# A nanobody against a bacterial DUF4102 domain-containing protein

Target sequence: MPLSDTSIRNAKSPEKPIKLADGGGLYLLLKPNGAKWWRLDYRFAGKRKTLSMGVYPEVGLKAARDKRDEAKRLLTDGIDPGENRKIQKAARTERAENRLHIYWIS

Starting nanobody: QVQLVESGGGLVQAGDSLRLACAASGISISDYDMGWFRQAPGKEREYIARITSIGNRPYYADSVKGRYTISRDNAKNTAYLQMNSLKPEDTANYYCAARRLVVRGGRTTVIEYWGQGTQVTVSS

The two are predicted to dock like this:
């Protein structure tokens, strides 16, 4: 059953971490300390992977679903969505060296 | 379906302020650098501002520096452009864009999306 904002807000802290599924591999990991982490389980190149999608409520249910849907579009295009952090770090370095803002002009 | 929708444009007087908004759907803008461009009739599109996905670091073109402020609200999935001390030469169609880098087949490529634009007209 898909999550709702109400069910997420009303979820009680468990004794052990539990997964609250939203579908398509997206779930909210509810931790004993009350933390609520968005995770996406997916497959790439025959391997199972998990992507951290942010923390509730900073990342809300709609945002988490948008991130899942984009990840699935990337997978269809042969792009590993889990490589995002490495790519963003590399992009910042490249942009710093390329101060003429070539990415935004082209 | 990814969509960027600009709003907040209009007709104003020189010296006025406007706030443009760019509401996104189908992506989470927290993963994207968000930018603003403008195009006046008969001119090339001008890159005017960008805010990074990591660190929220702004950039402004010299033509708008000190008068414009870019921001984002990831919870509302919306980027903003606050435009102060508007001048007639700021008259243009204003476009929002979202960009990120990805690796496909070992190559870095750009994913980008564009809005349809919102008109800003500044009269004397």
């Amino acid at each position: 059953m898909p999550l709702s904002d109400t069910s997420i807000r009303n979820a009680k802290s468990p004794e052990k971490p539990i997964k609250l599924a939203d579908g398509g591999g997206l779930y909210l990991l509810l931790k004993p300390n009350g933390a609520k982490w968005w995770r996406l389980d997916y497959r790439f190149a025959g391997k199972r992977k998990t992507l951290s999608m942010g923390v509730y409520p900073e990342v809300g249910l709609k945002a988490a679903r948008d991130k899942r849907d984009e990840a699935k579009r990337l997978l269809t295009d042969g792009i590993d969505p889990g490589e995002n952090r490495k790519i963003q770090k590399a992009a910042r370095t490249e942009r710093a060296e390329n101060r003429l803002h070539i990415y935004w002009i082209s | 379906q990814v969509q960027l929708v600009e709003s907040g444009g209009g007709l104003v007087q020189a010296g006025d302020s406007l706030r443009l908004a760019c509401a996104a759907s189908g992506i989470s803008i927290s993963d994207y650098d968000m930018g603003w461009f403008r195009q006046a009739p008969g001119k090339e599109r001008e890159y005017i501002a960008r805010i990074t996905s990591i660190g929220n670091r702004p950039y402004y073109a010299d033509s708008v520096k000190g008068r414009y402020t870019i921001s984002r609200d990831n919870a509302k999935n919306t980027a903003y452009l606050q435009m102060n001390s508007l001048k007639p030469e700021d008259t243009a169609n204003y476009y929002c864009a979202a960009r990120r880098l990805v690796v496909r087949g070992g190559r870095t490529t750009v994913i980008e999306y564009w809005g349809q634009g919102t008109q800003v007209t500044v009269s004397s």

The site includes a target helix bearing K67, E70 and R73, a hydrophobic patch at I79 and I87, and the C-terminal aromatics H101, Y103 and W104. Numbering is sequential along each chain rather than following an antibody scheme.

All structures and binding effects here are computed from predicted interfaces, not measured. Each variant edits the nanobody and is compared with the baseline, the best design so far.

## The CDR loops and the target's helices

The first variant has D to L at position 33 in CDR1, which rests against target W104, and S to T at position 53 in CDR2, which has no steady contact. Is affinity expected to increase?

No, a decrease is expected, and no reliable pose emerges. Leucine might seem a natural partner for tryptophan, but the polar aspartate may fit this spot better.

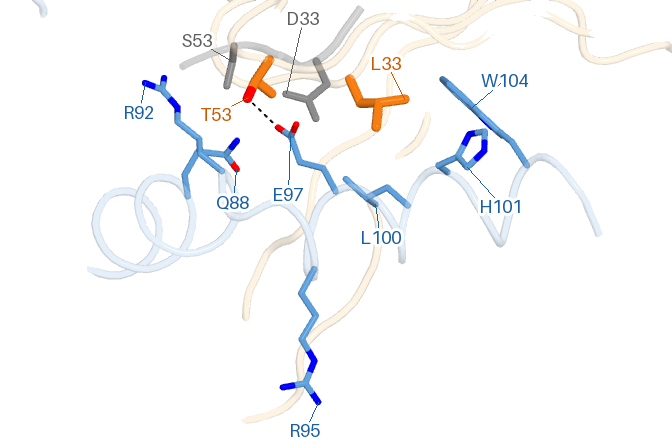
D to L at position 33 and S to T at position 53 with target residues including R95 and W104; old side chains are gray, new ones orange and the target blue. These views use one predicted model apiece and draw its polar contacts as dashes; a bond that most other predictions lack is treated as absent in the text.

Binder S28 in CDR1 lies against target K67, and binder R104 in CDR3 against target I79. A colleague thinks S to T at position 28 with R to G at position 104 lowers predicted binding. Does it?

Yes, sharply, and the docking becomes uncertain. Glycine removes the long stalk that covers target I79 and may loosen the loop, though the threonine could also contribute.

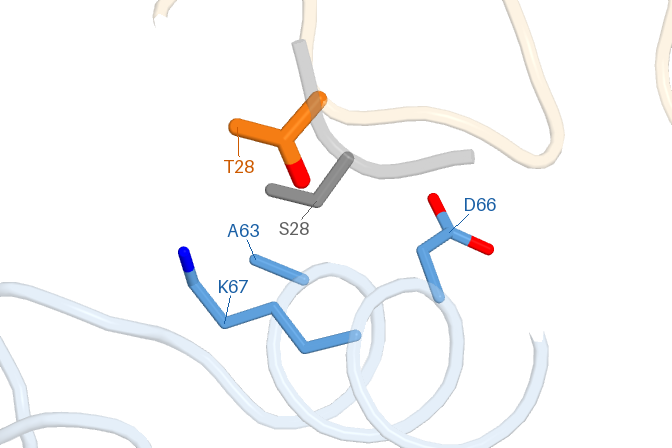
S to T at position 28 with target A63, D66 and K67.

In CDR3, binder R99 hydrogen-bonds to the backbone of target Y103 and leans on target W104, while binder V103 touches target I87. Can R to M at position 99 with V to A at position 103 be regarded as beneficial?

No, the pair is predicted to be very detrimental, with no dependable pose. Methionine cannot donate arginine's hydrogen bond, and alanine offers less hydrophobic surface.

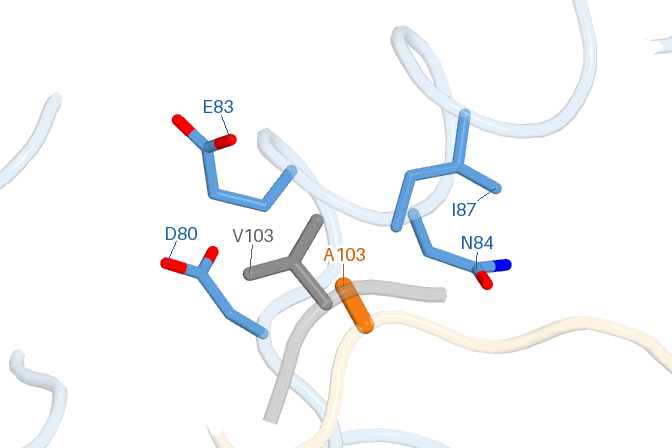
V to A at position 103 with target E83, N84 and I87.

Is D to G at position 33, beside target W104, with Y to H at position 59, a CDR2 contact for target H101, predicted to strengthen or weaken binding?

It is predicted to weaken it, leaving the binder's placement unclear. Both side chains shrink, which may leave the target's aromatic rings less covered.

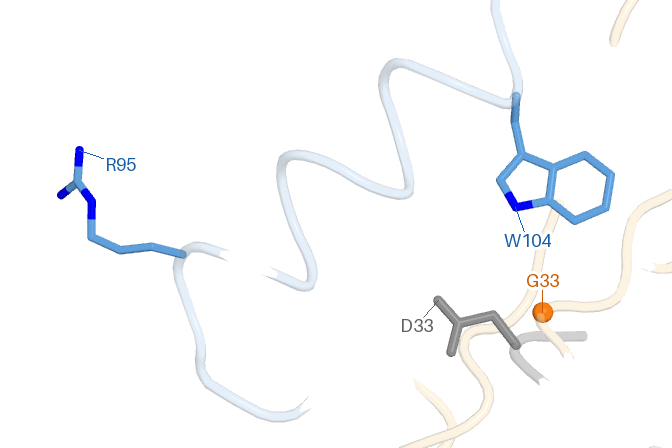
D to G at position 33 with target R95 and W104.

This variant combines S to N at position 28, against target K67, with R to D at position 57, a CDR2 residue without a steady partner. Is it a worse predicted binder?

Yes, it is predicted to bind worse and finds no settled pose. Asparagine may crowd the lysine, or the new negative charge may sit poorly near the site.

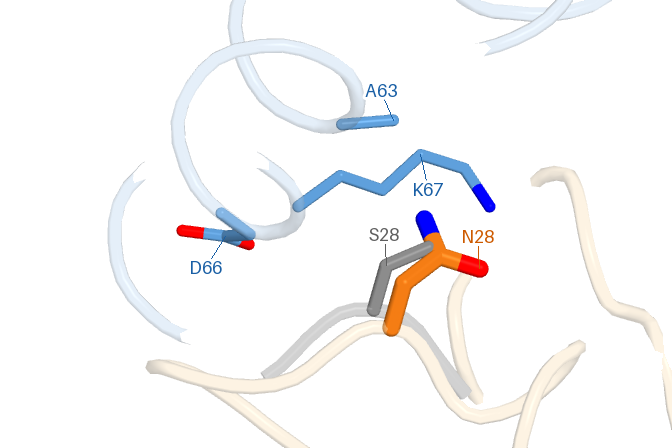
S to N at position 28 with target A63, D66 and K67.

In CDR1, the backbone of binder G26 hydrogen-bonds to target R73, and binder D31 forms a salt bridge with target K67 while lying near target E70. How does G to R at position 26 with D to R at position 31 stack up?

It falls far behind in predicted binding, without a credible pose. Reversing the charge at 31 could relieve repulsion from target E70, but probably costs more by turning the salt bridge into repulsion.

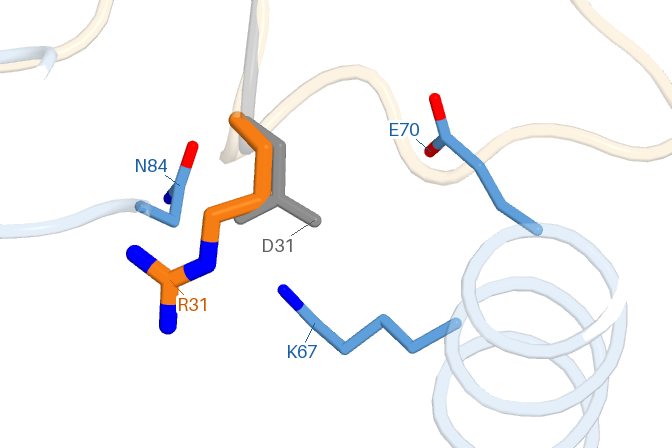
D to R at position 31, laid onto the earlier design's pose, with target K67, E70 and N84.

Now take G to K at position 26, the backbone partner of target R73, and T to L at position 108, a CDR3 residue with no steady contact. Is affinity expected to increase?

Yes, a large increase is expected, and this variant becomes the baseline. Binder K26 keeps the backbone bond, and binder L108 meets target A90. Binder V103 gains target E83 and K86, while binder I54 loses target Q88. Leucine plausibly extends CDR3's hydrophobic hold on the helix, though either edit could account for the gain.

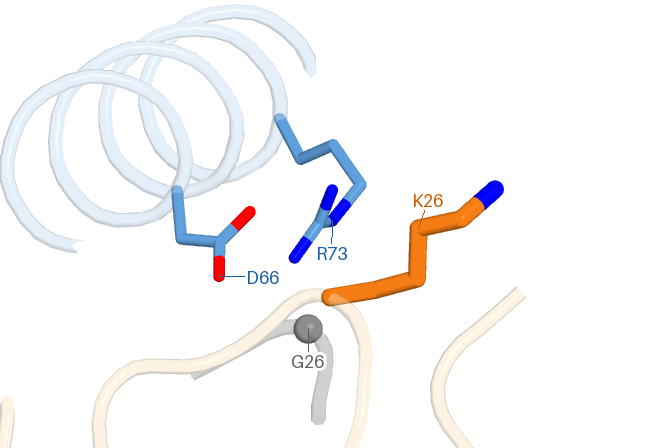
G to K at position 26 with target D66 and R73.

Neither binder T52 in CDR2 nor binder E112 in CDR3 touches the target steadily. Is a colleague justified in expecting poorer binding from T to I at position 52 with E to D at position 112?

Yes, predicted binding is much poorer, and the pose shifts. Binder I52 meets target R95 and A96, binder R50 hydrogen-bonds to their backbones, and binder D33 reaches target Y103. Binder D112 remains unengaged, and binder V103 loses target E83 and K86. The new contacts may come at the expense of CDR3's seating.

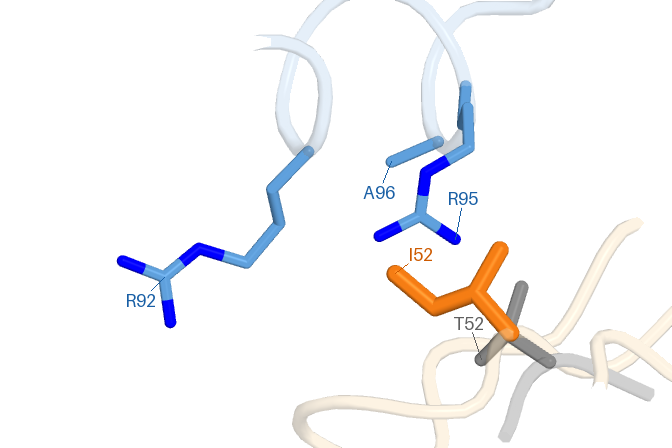
T to I at position 52 with target R92, R95 and A96.

## Around target K67, E70 and W104

Can S to L at position 28, against target K67, with R to I at position 99, which contacts target Y103 and W104, be regarded as beneficial?

No, the predicted harm is large, and no trustworthy pose remains. Isoleucine lacks arginine's reach and its bond to the target backbone, while leucine may be too bulky at 28.

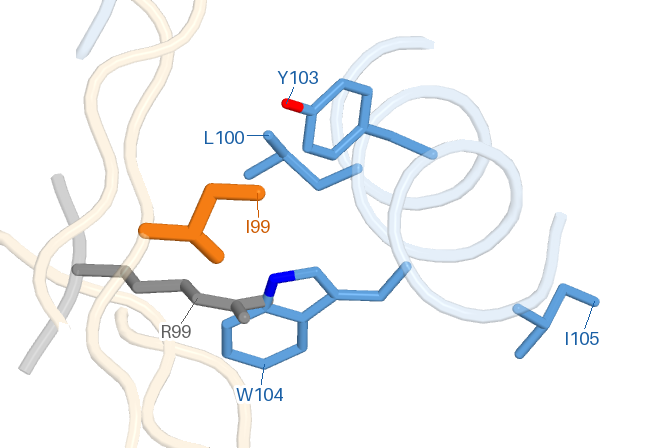
R to I at position 99 with target L100, Y103, W104 and I105.

Does S to N at position 28, beside target K67, with R to A at position 104, beside target I79, strengthen or weaken predicted binding?

It weakens it greatly, and the docking is unresolved. Alanine stiffens a loop more than glycine does, so the feature shared with the earlier edit at 104 is the missing arginine side chain. Position 28 again clouds the attribution.

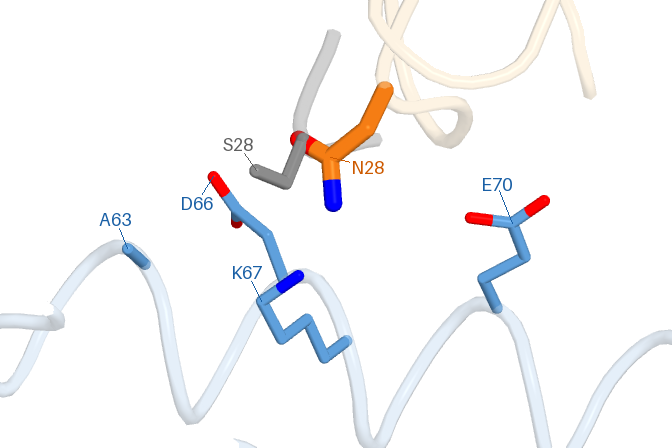
S to N at position 28 with target A63, D66, K67 and E70.

Binder Y32 in CDR1 hydrogen-bonds to and rests on target E70, and binder V110 in CDR3 touches target Y103. Is the binder predicted to be worse after Y to H at position 32 with V to G at position 110?

No, it is predicted to bind better, and both edits join the baseline. Binder H32 keeps the hydrogen bond, while binder G110 has no steady contact. Binder I27 and R100 now press against target E70, and the backbone of binder G106 bonds to target K86. The smaller ring may let its neighbours close around the glutamate, and glycine may let CDR3 settle.

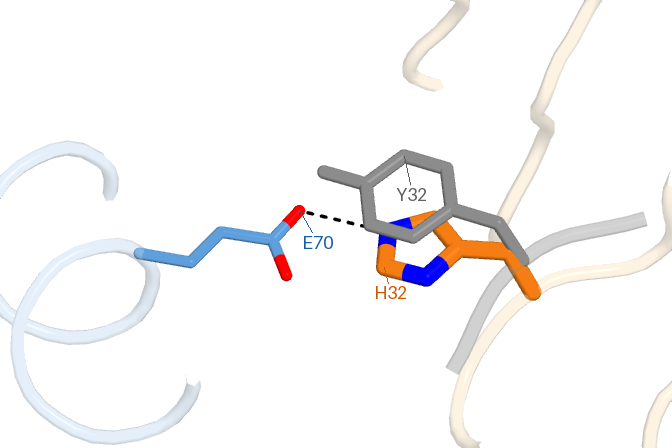
Y to H at position 32 with target E70.

## CDR3 and its neighbours

Binder R99 now bonds to the backbone of target L100 and lies against target Y103 and W104, while binder R104 still covers target I79. How does R to M at position 99 with R to T at position 104 stack up?

It is far behind in predicted binding, with no convincing pose. Methionine keeps length without the charged tip and threonine keeps neither, so both anchors may be weakened.

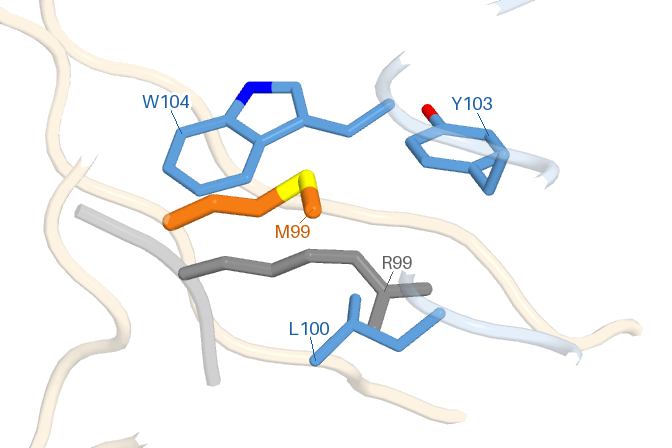
R to M at position 99 with target L100, Y103 and W104.

At the end of CDR3, binder E112 now touches target W104, and binder Y113 rests on and hydrogen-bonds to target E70. Is E to Y at position 112 with Y to E at position 113 expected to increase affinity?

No, a steep decrease is expected, and the pose is uncertain. The swap probably replaces a hydrogen-bond donor with a negative charge facing target E70.

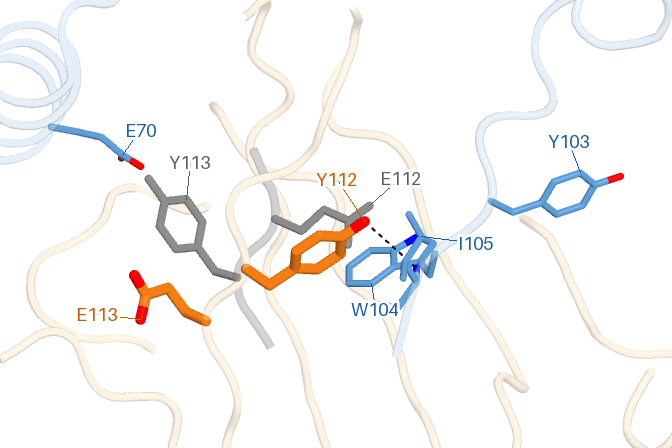
E to Y at position 112 and Y to E at position 113 with target E70, Y103, W104 and I105.

A colleague expects poorer binding from R to M at position 99, beside target W104, with V to R at position 102, a CDR3 contact for target I79. Does the prediction agree?

Yes, it is far poorer, with no reliable docking. The backbone bond from 99 is again unavailable, and a long charged residue may not fit valine's hydrophobic niche.

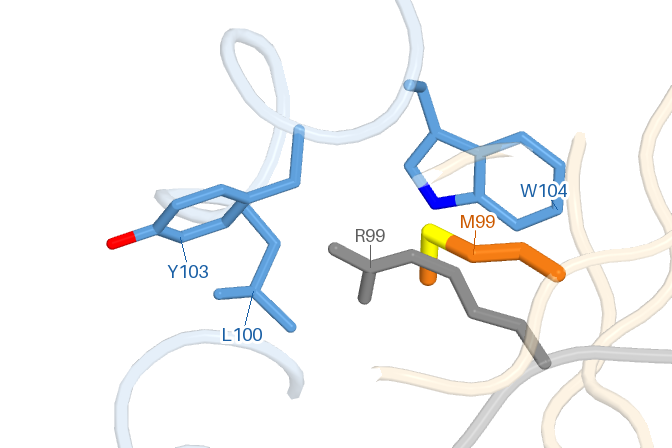
R to M at position 99 with target L100, Y103 and W104.

Binder Y59 now only grazes target N98 and H101, while binder Y113 engages target E70. Can Y to H at position 59 with Y to S at position 113 be regarded as beneficial?

No, it is predicted to be strongly detrimental, and the pose is in doubt. Serine keeps a hydroxyl but is probably too short to reach the glutamate.

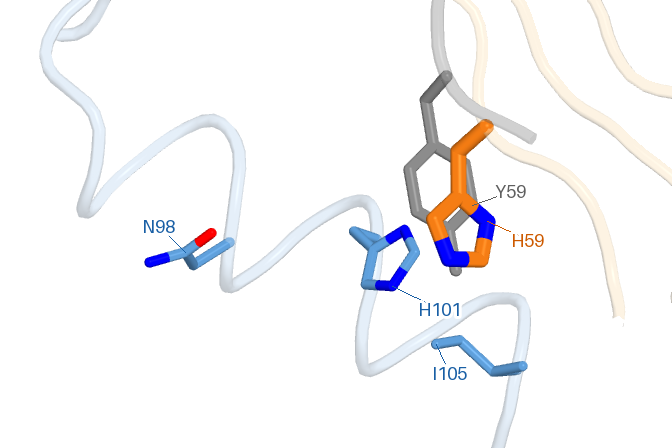
Y to H at position 59 with target N98, H101 and I105.

Is M to N at position 34, a CDR1 residue that just brushes target W104, with V to F at position 102, against target I79, predicted to strengthen or weaken binding?

It is predicted to weaken it severely, with no clear pose. Phenylalanine, like arginine, may be too large here. Position 34 also typically faces a nanobody's core, where asparagine would be unwelcome.

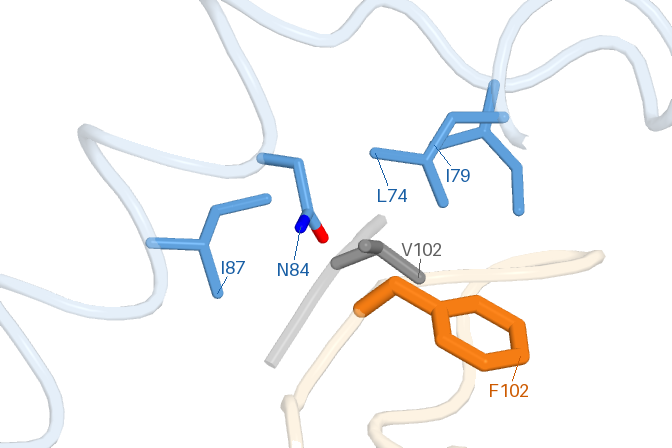
V to F at position 102 with target L74, I79, N84 and I87.

Consider S to T at position 28, against target K67, with H to Y at position 32, which hydrogen-bonds to target E70. Is this a worse predicted binder?

Yes, much worse. Binder T28 and Y32 keep those partners, but binder S30 loses its hydrogen bond to target K67. Target E70 loses its bond to binder Y113 and its packing with binder R100. Added bulk at either position may push neighbours away.

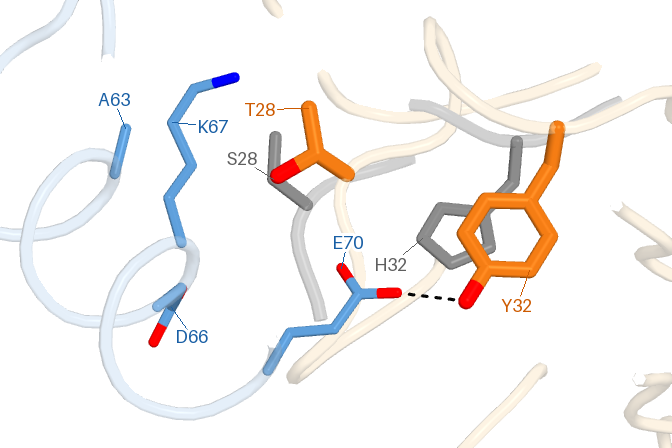
S to T at position 28 and H to Y at position 32 with target A63, D66, K67 and E70.

## What the target wants

The best design carries G to K at position 26, Y to H at position 32, T to L at position 108 and V to G at position 110. Its interface is confidently modelled, and its predicted binding is far better than at the start.

Final nanobody: QVQLVESGGGLVQAGDSLRLACAASKISISDHDMGWFRQAPGKEREYIARITSIGNRPYYADSVKGRYTISRDNAKNTAYLQMNSLKPEDTANYYCAARRLVVRGGRLTGIEYWGQGTQVTVSS

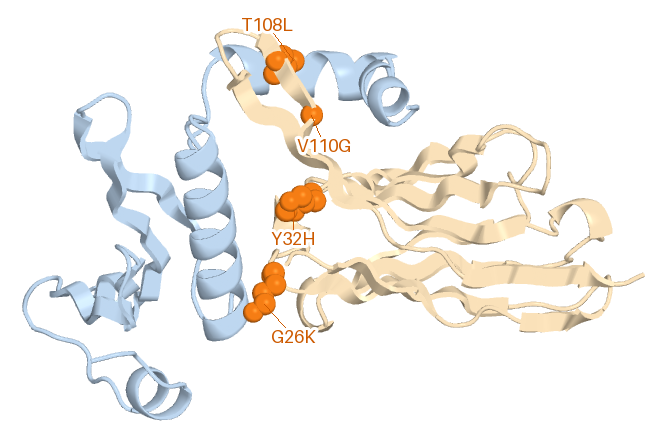
The whole final complex, with the target pale blue, the binder pale orange and side chains that differ from the start as orange spheres.

Because all edits come in pairs, single-position lessons are inferences. At target K67, the predictions favor a small serine at binder position 28, a hydrogen-bonding partner at 30 and an acid at 31. At target E70, they favor a cluster of donors: binder H32, R100 and Y113.

Target I79, I87 and A90 appear to suit the compact hydrophobic binder residues V102, V103 and L108, along with the long stalk of binder R104. Target W104 nestles among binder F37, R50, A97, R99 and E112, with R99 also bonding to the target backbone.

The predictions argue against replacing the binder's arginines at 99 and 104, enlarging 28 or 102, making 31 positive, or making 113 short or acidic.